# Editing a minibinder against a Streptomyces deaminase-like protein

The target is an aminodeoxyfutalosine deaminase/imidazolonepropionase-like composite domain-containing protein from Streptomyces, possibly a single domain of it.

Target sequence: MPTLHAADGSPETAVLVDGARIAAVGPYEELAERYEDARLRRWPGILLPGLLNPYAPELLERTYHPDPREADTYGTEPITGERAAEILRSHPARLGASARRGVQRMLAHGTVAVAGELRSRAAQDAVRRAGLAIGQRPPNLPGPPSLSPTPLILLPRPTPGAPARFAVFDVPDTATLVRRGASTCVATVLDGRLAYRAR

Starting binder: HELTEEEAEKLSKKNFKALKELKKLLKDFYKEGKVTKKQFDEHLRRIEELRAYLKNGAVPPEVIAANIIYVKHEVERAAA

In silico complex, binder last:
Amino acid sequence: MPTLHAADGSPETAVLVDGARIAAVGPYEELAERYEDARLRRWPGILLPGLLNPYAPELLERTYHPDPREADTYGTEPITGERAAEILRSHPARLGASARRGVQRMLAHGTVAVAGELRSRAAQDAVRRAGLAIGQRPPNLPGPPSLSPTPLILLPRPTPGAPARFAVFDVPDTATLVRRGASTCVATVLDGRLAYRAR
Amino acid sequence: HELTEEEAEKLSKKNFKALKELKKLLKDFYKEGKVTKKQFDEHLRRIEELRAYLKNGAVPPEVIAANIIYVKHEVERAAA
């Protein structure tokens, strides 16, 4: 059953998803009328093509994402730097689960594609299994590694026939997204699946 | 770090020039046979999308600048 996604702040850019692909893009009212049998998914904010995060190695191989069950030992926040390196050296088998938790954090920030060379098979598998697209790292990007990179890299607009990849951010416009960051994401769709939804 | 209005306007002018130069580069690569018709159409659509964002003010100029860097890299790699 197709699903029509629409964000209240960008009603001109509703996306009809059928299976893994985009079936139509356009104004919400036109698509809702034309596709009366589609399931409706309404979101606050704006619908964007989703983000590319070029810092996959830094965020997935050089950051330790703690297991919630280890919170008494490691807390809940990502661990970076020498402390992360020590954990992963001492417990190399944890890299896969850590990378999967890192991928979940990326999805919660509207990331639908990553870039940067991953050296670990466990991290490569985490990215691939989540359905994230993998690209080449662009040169000369400013800014430090982050789950919400500054500046943001937007992917091309969704077009009919393309894989259904996009994100919704609970902000009124892109300028506000830049100021508040990608943690304002409320939904991420990969290959037609709702890979992340804010509670 | 929000840009001042003057900084944003200057960057917008730089972005327009960069998009114009990138479009010419892509057309030259296509004429030289360095990119396929599919690659040409795909990248041209992306360049025009960024230009439209810049004209309507929907996307801040620093975000457009970063995206131009990314698209230029993709165009150059396609022609290699």

The 80-residue binder rests mainly against target loops. Its helix 2 meets the target's Leu154, Pro156 and Arg157, its helix 3 lies along Pro151 to Leu154 and reaches Gln136 and Pro138, and the connecting loop sits near target Thr174. Every structure and effect on binding here is computed rather than measured. Each mutant is made from the best design so far, called the incumbent, and compared with it.

## Helix 3 and the neighbouring helix

Q: Binder Glu2, in a loop, grazes target Arg179, while Tyr70 on helix 3 rests against target Leu52 and Pro138. Will the target be bound less tightly after E2L and Y70I?

A: Yes, far less tightly by prediction, and no reliable bound arrangement emerges. Losing the ring at position 70 is a plausible cause, but the edits are not separated.

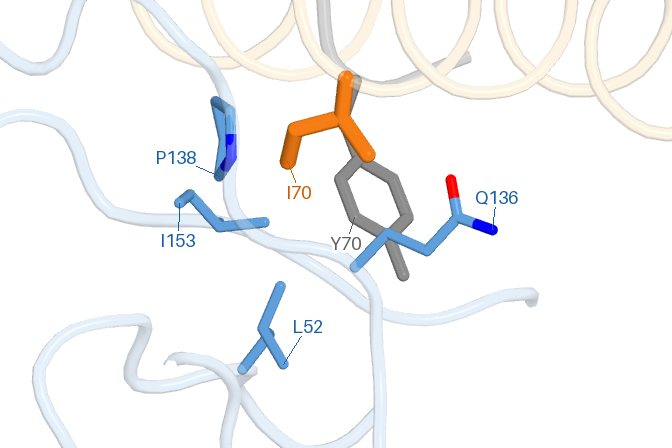
Y70I beside target Leu52, Gln136, Pro138 and Ile153, with the old side chain gray, the new one orange and target residues blue. The close-ups each come from a single predicted structure, whose polar contacts are dashed; only those that persist from model to model count as bonds in the text.

Q: Binder Asn67 on helix 3 hydrogen-bonds to the backbone of target Leu152 and Leu154 and touches Ile153. True or false: N67L strengthens binding.

A: False; predicted binding gets much weaker, and the binder's placement becomes uncertain. Leucine is similar in size but lacks the amide, which probably leaves those backbone groups without a partner.

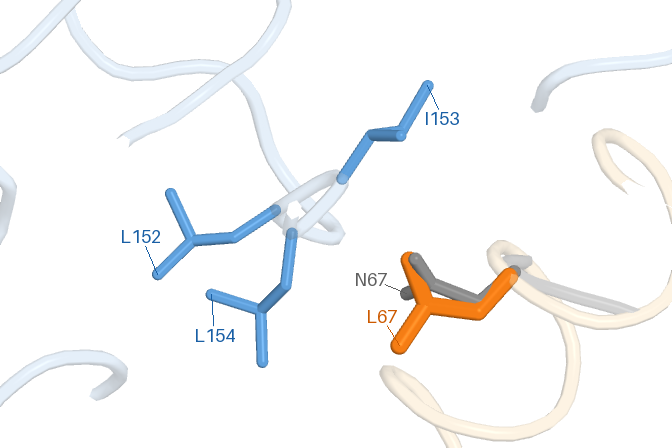
N67L overlaid on the incumbent's pose, with target Leu152, Ile153 and Leu154.

Q: Binder Tyr70 still contacts target Leu52 and Pro138. Is the Y70L mutant a stronger binder than the incumbent?

A: No, it is predicted to be weaker. Leu70 keeps Pro138 but loses Leu52, and binder Asn67 loses its hydrogen bond to target Leu152. A shorter, nonaromatic side chain may seat helix 3 less well.

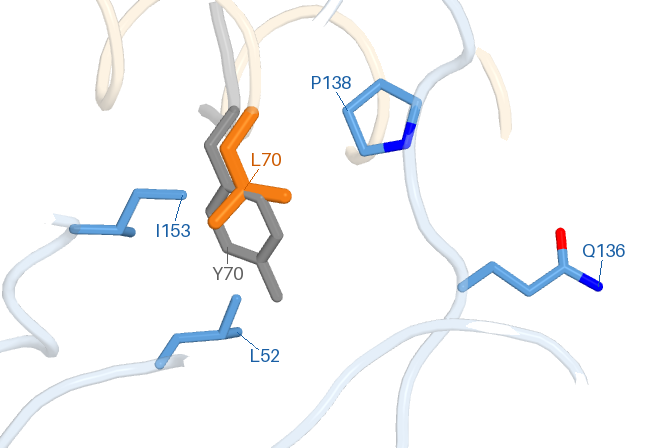
Y70L among target Leu52, Gln136, Pro138 and Ile153.

Q: On binder helix 2, Arg46 hydrogen-bonds to the target's Leu154 backbone, Glu49 makes a salt bridge and backbone hydrogen bond with target Arg157, and both touch Pro156. Are R46Y and E49S, together with Y70F at the Leu52 and Pro138 contact, likely to be harmful?

A: Yes, likely very harmful: the prediction finds no dependable complex. Serine cannot replace the salt bridge, which may matter, although no edit can be blamed individually.

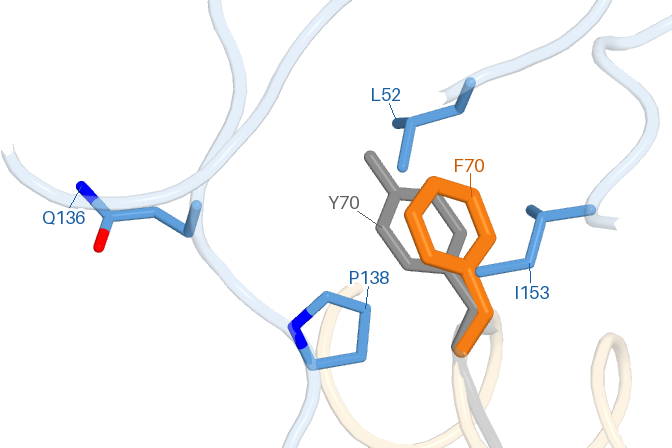
Y70F overlaid on the incumbent's pose, with target Leu52, Gln136, Pro138 and Ile153.

## Helix 2, the connecting loop and the Pro138 patch

Q: Binder Glu42 on helix 2 has no consistent target contact, and Val59 in the loop leans on target Leu154. Is binding enhanced by E42Y with V59L?

A: Yes, predicted binding is enhanced, and this mutant becomes the incumbent. Tyr42 lies against target Pro156, while Leu59 only brushes Leu154, Thr174 and Val178. Binder Arg45 now touches target Thr159, and the binder's Ala58 backbone hydrogen-bonds to Thr174. Aromatic rings pack well against proline, but either edit could be responsible.

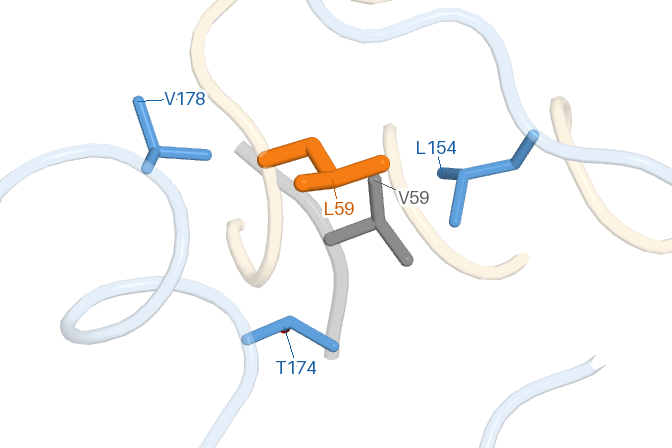
V59L near target Leu154, Thr174 and Val178.

Q: Binder Arg45 touches target Thr159, and Glu49 engages Pro156 and Arg157. Binder Tyr70 now sits among target Leu52, Ala115, Pro138, Leu141 and Ile153, hydrogen-bonding to the Gln136 backbone. Could R45L, E49D and Y70F cost the binder some grip?

A: No, the modelled grip tightens, and all three edits carry forward. Leu45 spans target Pro156, Arg157 and Thr159, while Asp49 preserves the salt bridge and backbone hydrogen bond. Phe70 gives up its hydrogen bond and contacts target Leu52, Pro54, Arg137, Pro138, Leu141 and Ile153. Better nonpolar packing may explain the joint gain. Since Y70F is tolerated here, its earlier companions look the likelier cause of that mutant's loss.

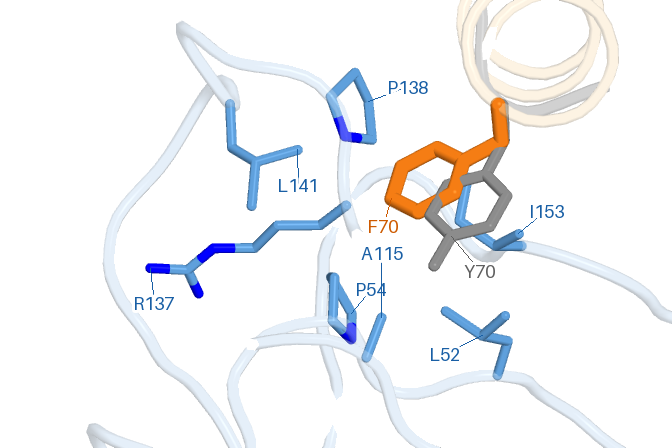
Y70F among target Leu52, Pro54, Ala115, Arg137, Pro138, Leu141 and Ile153.

Q: Binder His73 on helix 3 touches target Arg137 and Pro138 and hydrogen-bonds to the Arg137 backbone. Will the target be bound less tightly after H73Q?

A: Yes, less tightly, as computed. Gln73 keeps Pro138 but leaves Arg137, bonding instead to the target's Gln136 backbone. The flexible amide may cover this loop less well than the ring.

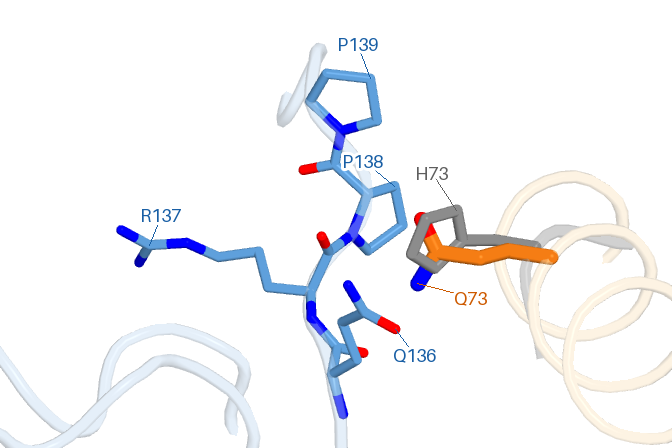
H73Q beside target Gln136, Arg137, Pro138 and Pro139.

Q: Binder Leu45 covers target Pro156, Arg157 and Thr159, and the Ala58 backbone bonds to target Thr174. True or false: L45D with A58L strengthens binding.

A: False; predicted binding gets weaker. Leu58 retains the backbone bond, whereas Asp45 merely skims Pro156. Lost packing at position 45 is the likelier explanation, though it is not isolated.

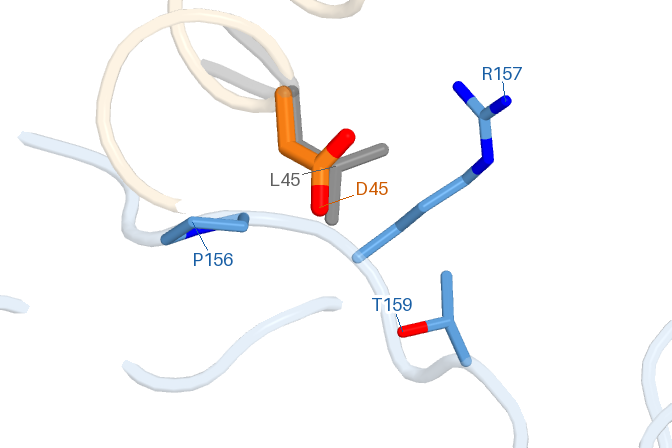
L45D near target Pro156, Arg157 and Thr159.

Q: Binder Asn67 bonds to the target backbone at Leu152 and Leu154, and His73 does so at Arg137. Is the mutant with N67I and H73L a stronger binder than the incumbent?

A: No, it is predicted to be far weaker, with no trustworthy docked structure. The resemblance to N67L points toward the missing asparagine amide.

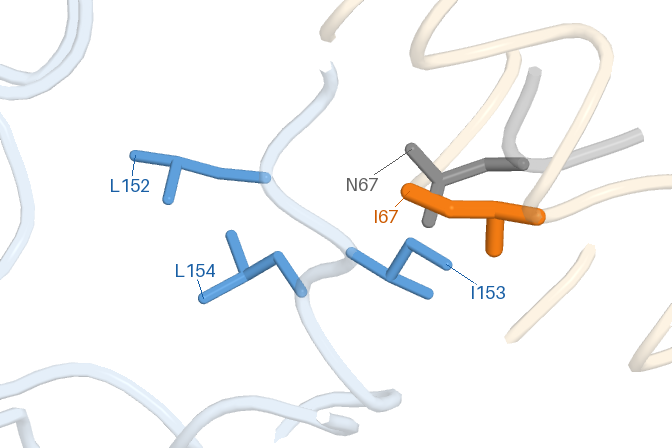
N67I beside target Leu152, Ile153 and Leu154.

## Along the target loop from Thr150 to Pro156

Q: Binder Tyr42 lies against target Pro156. Is Y42F likely to be harmful to binding?

A: No, it is predicted to be neutral, and Tyr42 stays. Phe42 holds the same contact, suggesting that the hydroxyl adds little. Elsewhere, binder Val63 slips away from target Val178.

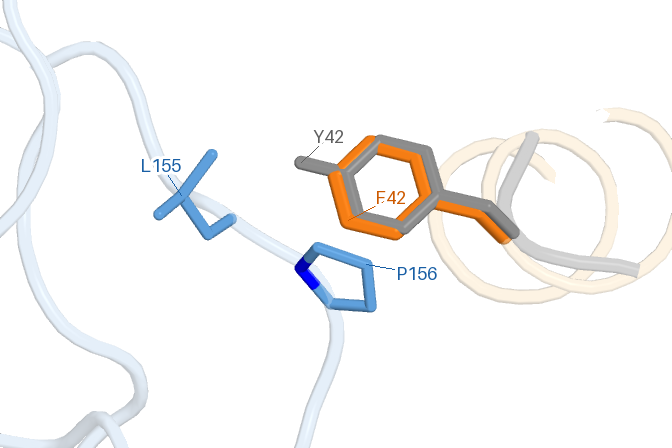
Y42F next to target Leu155 and Pro156.

Q: Binder Val63 on helix 3 touches target Pro151 and Val178. Is binding enhanced by V63L?

A: No, computed binding is greatly diminished. Leu63 keeps Pro151 and trades Val178 for Leu152, while binder Leu59 gains target Thr174. These modest shifts do not explain so large a drop.

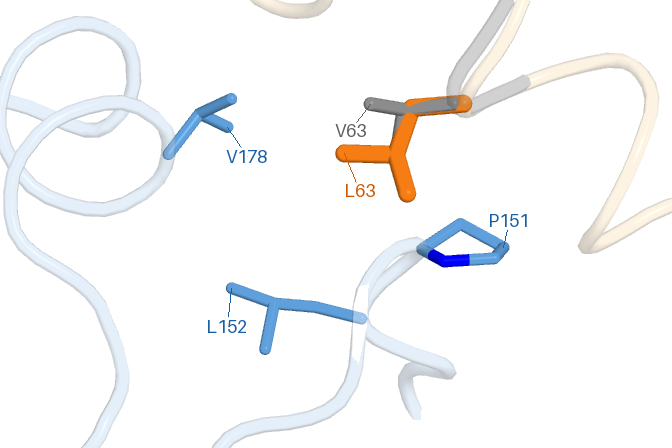
V63L among target Pro151, Leu152 and Val178.

Q: Binder Arg46 bonds to the target's Leu154 backbone and rests on Leu155 and Pro156. Could R46F cost the binder some grip?

A: No, the expected grip stays about as before, and the incumbent stands. Phe46 contacts all three residues without the hydrogen bond, while binder Ala66 and Ile69 pick up target Pro142 and Leu141, respectively. The bond appears dispensable.

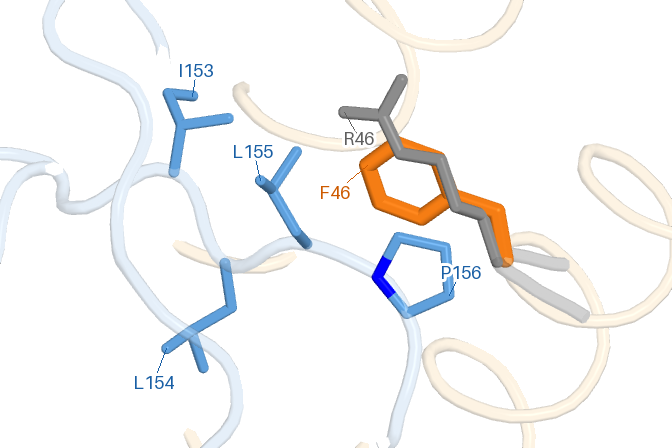
R46F alongside target Ile153, Leu154, Leu155 and Pro156.

Q: Binder Arg46 thus retains its contacts with target Leu154 to Pro156. Will the target be bound less tightly after R46M?

A: No, about equally tightly in the prediction, so Arg46 remains. Met46 touches only Pro156, and binder Phe70 loses target Pro54. With no added packing to compensate, this again suggests that the arginine's hydrogen bond contributes little.

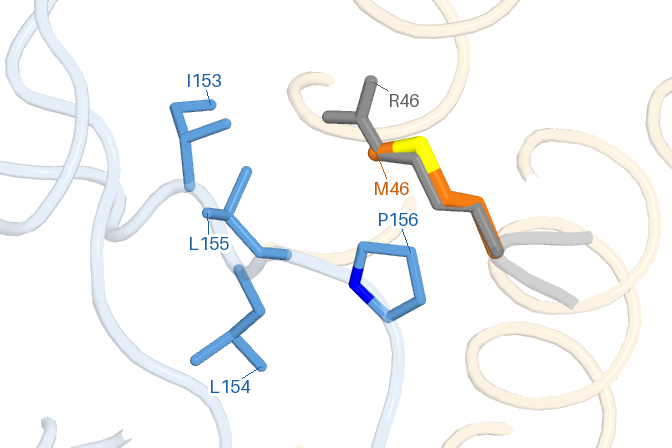
R46M alongside target Ile153, Leu154, Leu155 and Pro156.

Q: Binder Val63 sits against target Pro151 and Val178. True or false: V63Y strengthens binding.

A: True, predicted binding improves, making this the incumbent. Tyr63 keeps both contacts and adds target Thr150 and Leu152, while binder Ala66 gains Pro142. Given leucine's result, bulk alone seems insufficient; a long, flat side chain may reach the loop without letting go of Val178.

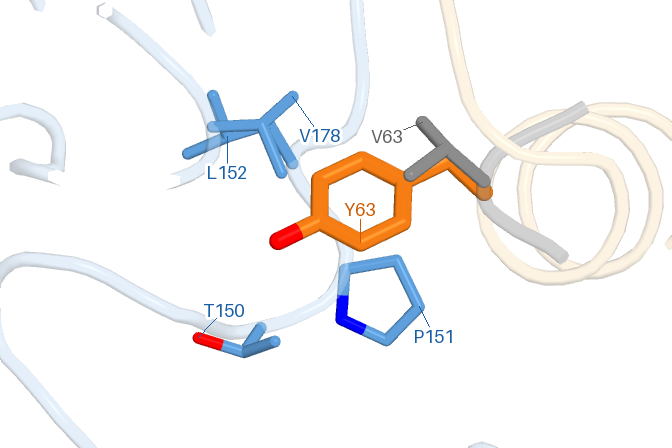
V63Y among target Thr150, Pro151, Leu152 and Val178.

Q: With Tyr63 in place, binder Asn67 still bonds to the backbone of target Leu152 and Leu154 and touches Ile153. Is N67L now a stronger binder than the incumbent?

A: No, it is again modelled as far weaker, without a settled placement. The packing gained elsewhere apparently cannot replace these hydrogen bonds.

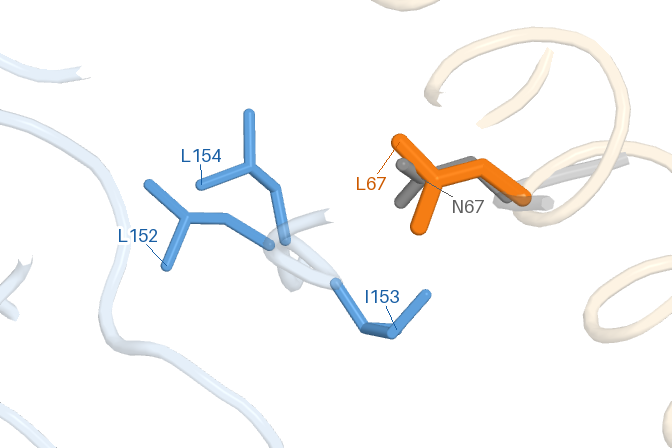
N67L overlaid on the incumbent's pose, with target Leu152, Ile153 and Leu154.

Q: On binder helix 3, Ala66 touches target Pro142 and Pro151, and His73 now touches Gln136 and Pro138. Are A66M and H73L likely to be harmful?

A: No, the pair is predicted to be neutral and is not kept. Met66 adds target Ile153, Leu73 adds Arg137, and binder Phe70 trades target Ala115 for Arg137. Leucine may cover the loop adequately, although opposing effects of the two edits could also cancel.

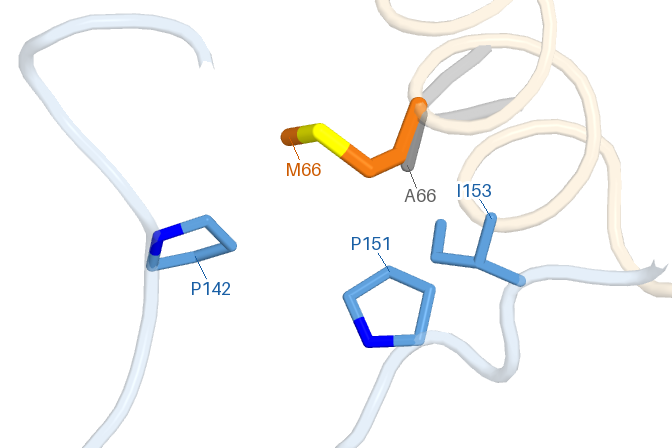
A66M near target Pro142, Pro151 and Ile153.

## The whole interface

The best design carries E42Y, R45L, E49D, V59L, V63Y and Y70F. It is predicted to bind far better than the start, with a confidently modelled interface.

Final binder: HELTEEEAEKLSKKNFKALKELKKLLKDFYKEGKVTKKQFDYHLLRIEDLRAYLKNGALPPEYIAANIIFVKHEVERAAA

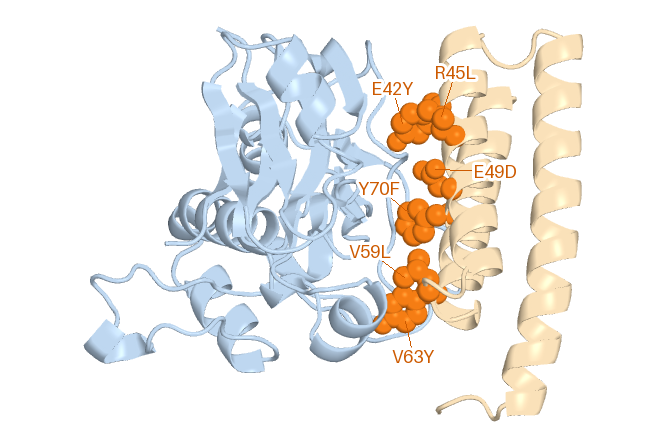
The final complex, with the target pale blue, the binder pale orange and side chains that differ from the start as orange spheres.

The predictions favor a binder that hydrogen-bonds to the target's loop backbone and packs closely around it. On binder helix 3, that means Asn67 for target Leu152 and Leu154, tyrosine at 63 for Pro151 and Val178, and an aromatic ring at 70 for the nonpolar patch around Leu52 and Pro138. On helix 2, they favor a ring at 42 and leucine at 45 near target Pro156, plus an acid at 49 for Arg157, although this evidence comes mostly from combined edits. Binder position 46 accepts arginine, phenylalanine or methionine.

The binder changes to avoid are an aliphatic residue at 67 or 70, leucine at 63, glutamine at 73 and, less certainly, aspartate at 45 or removal of the charge at 49.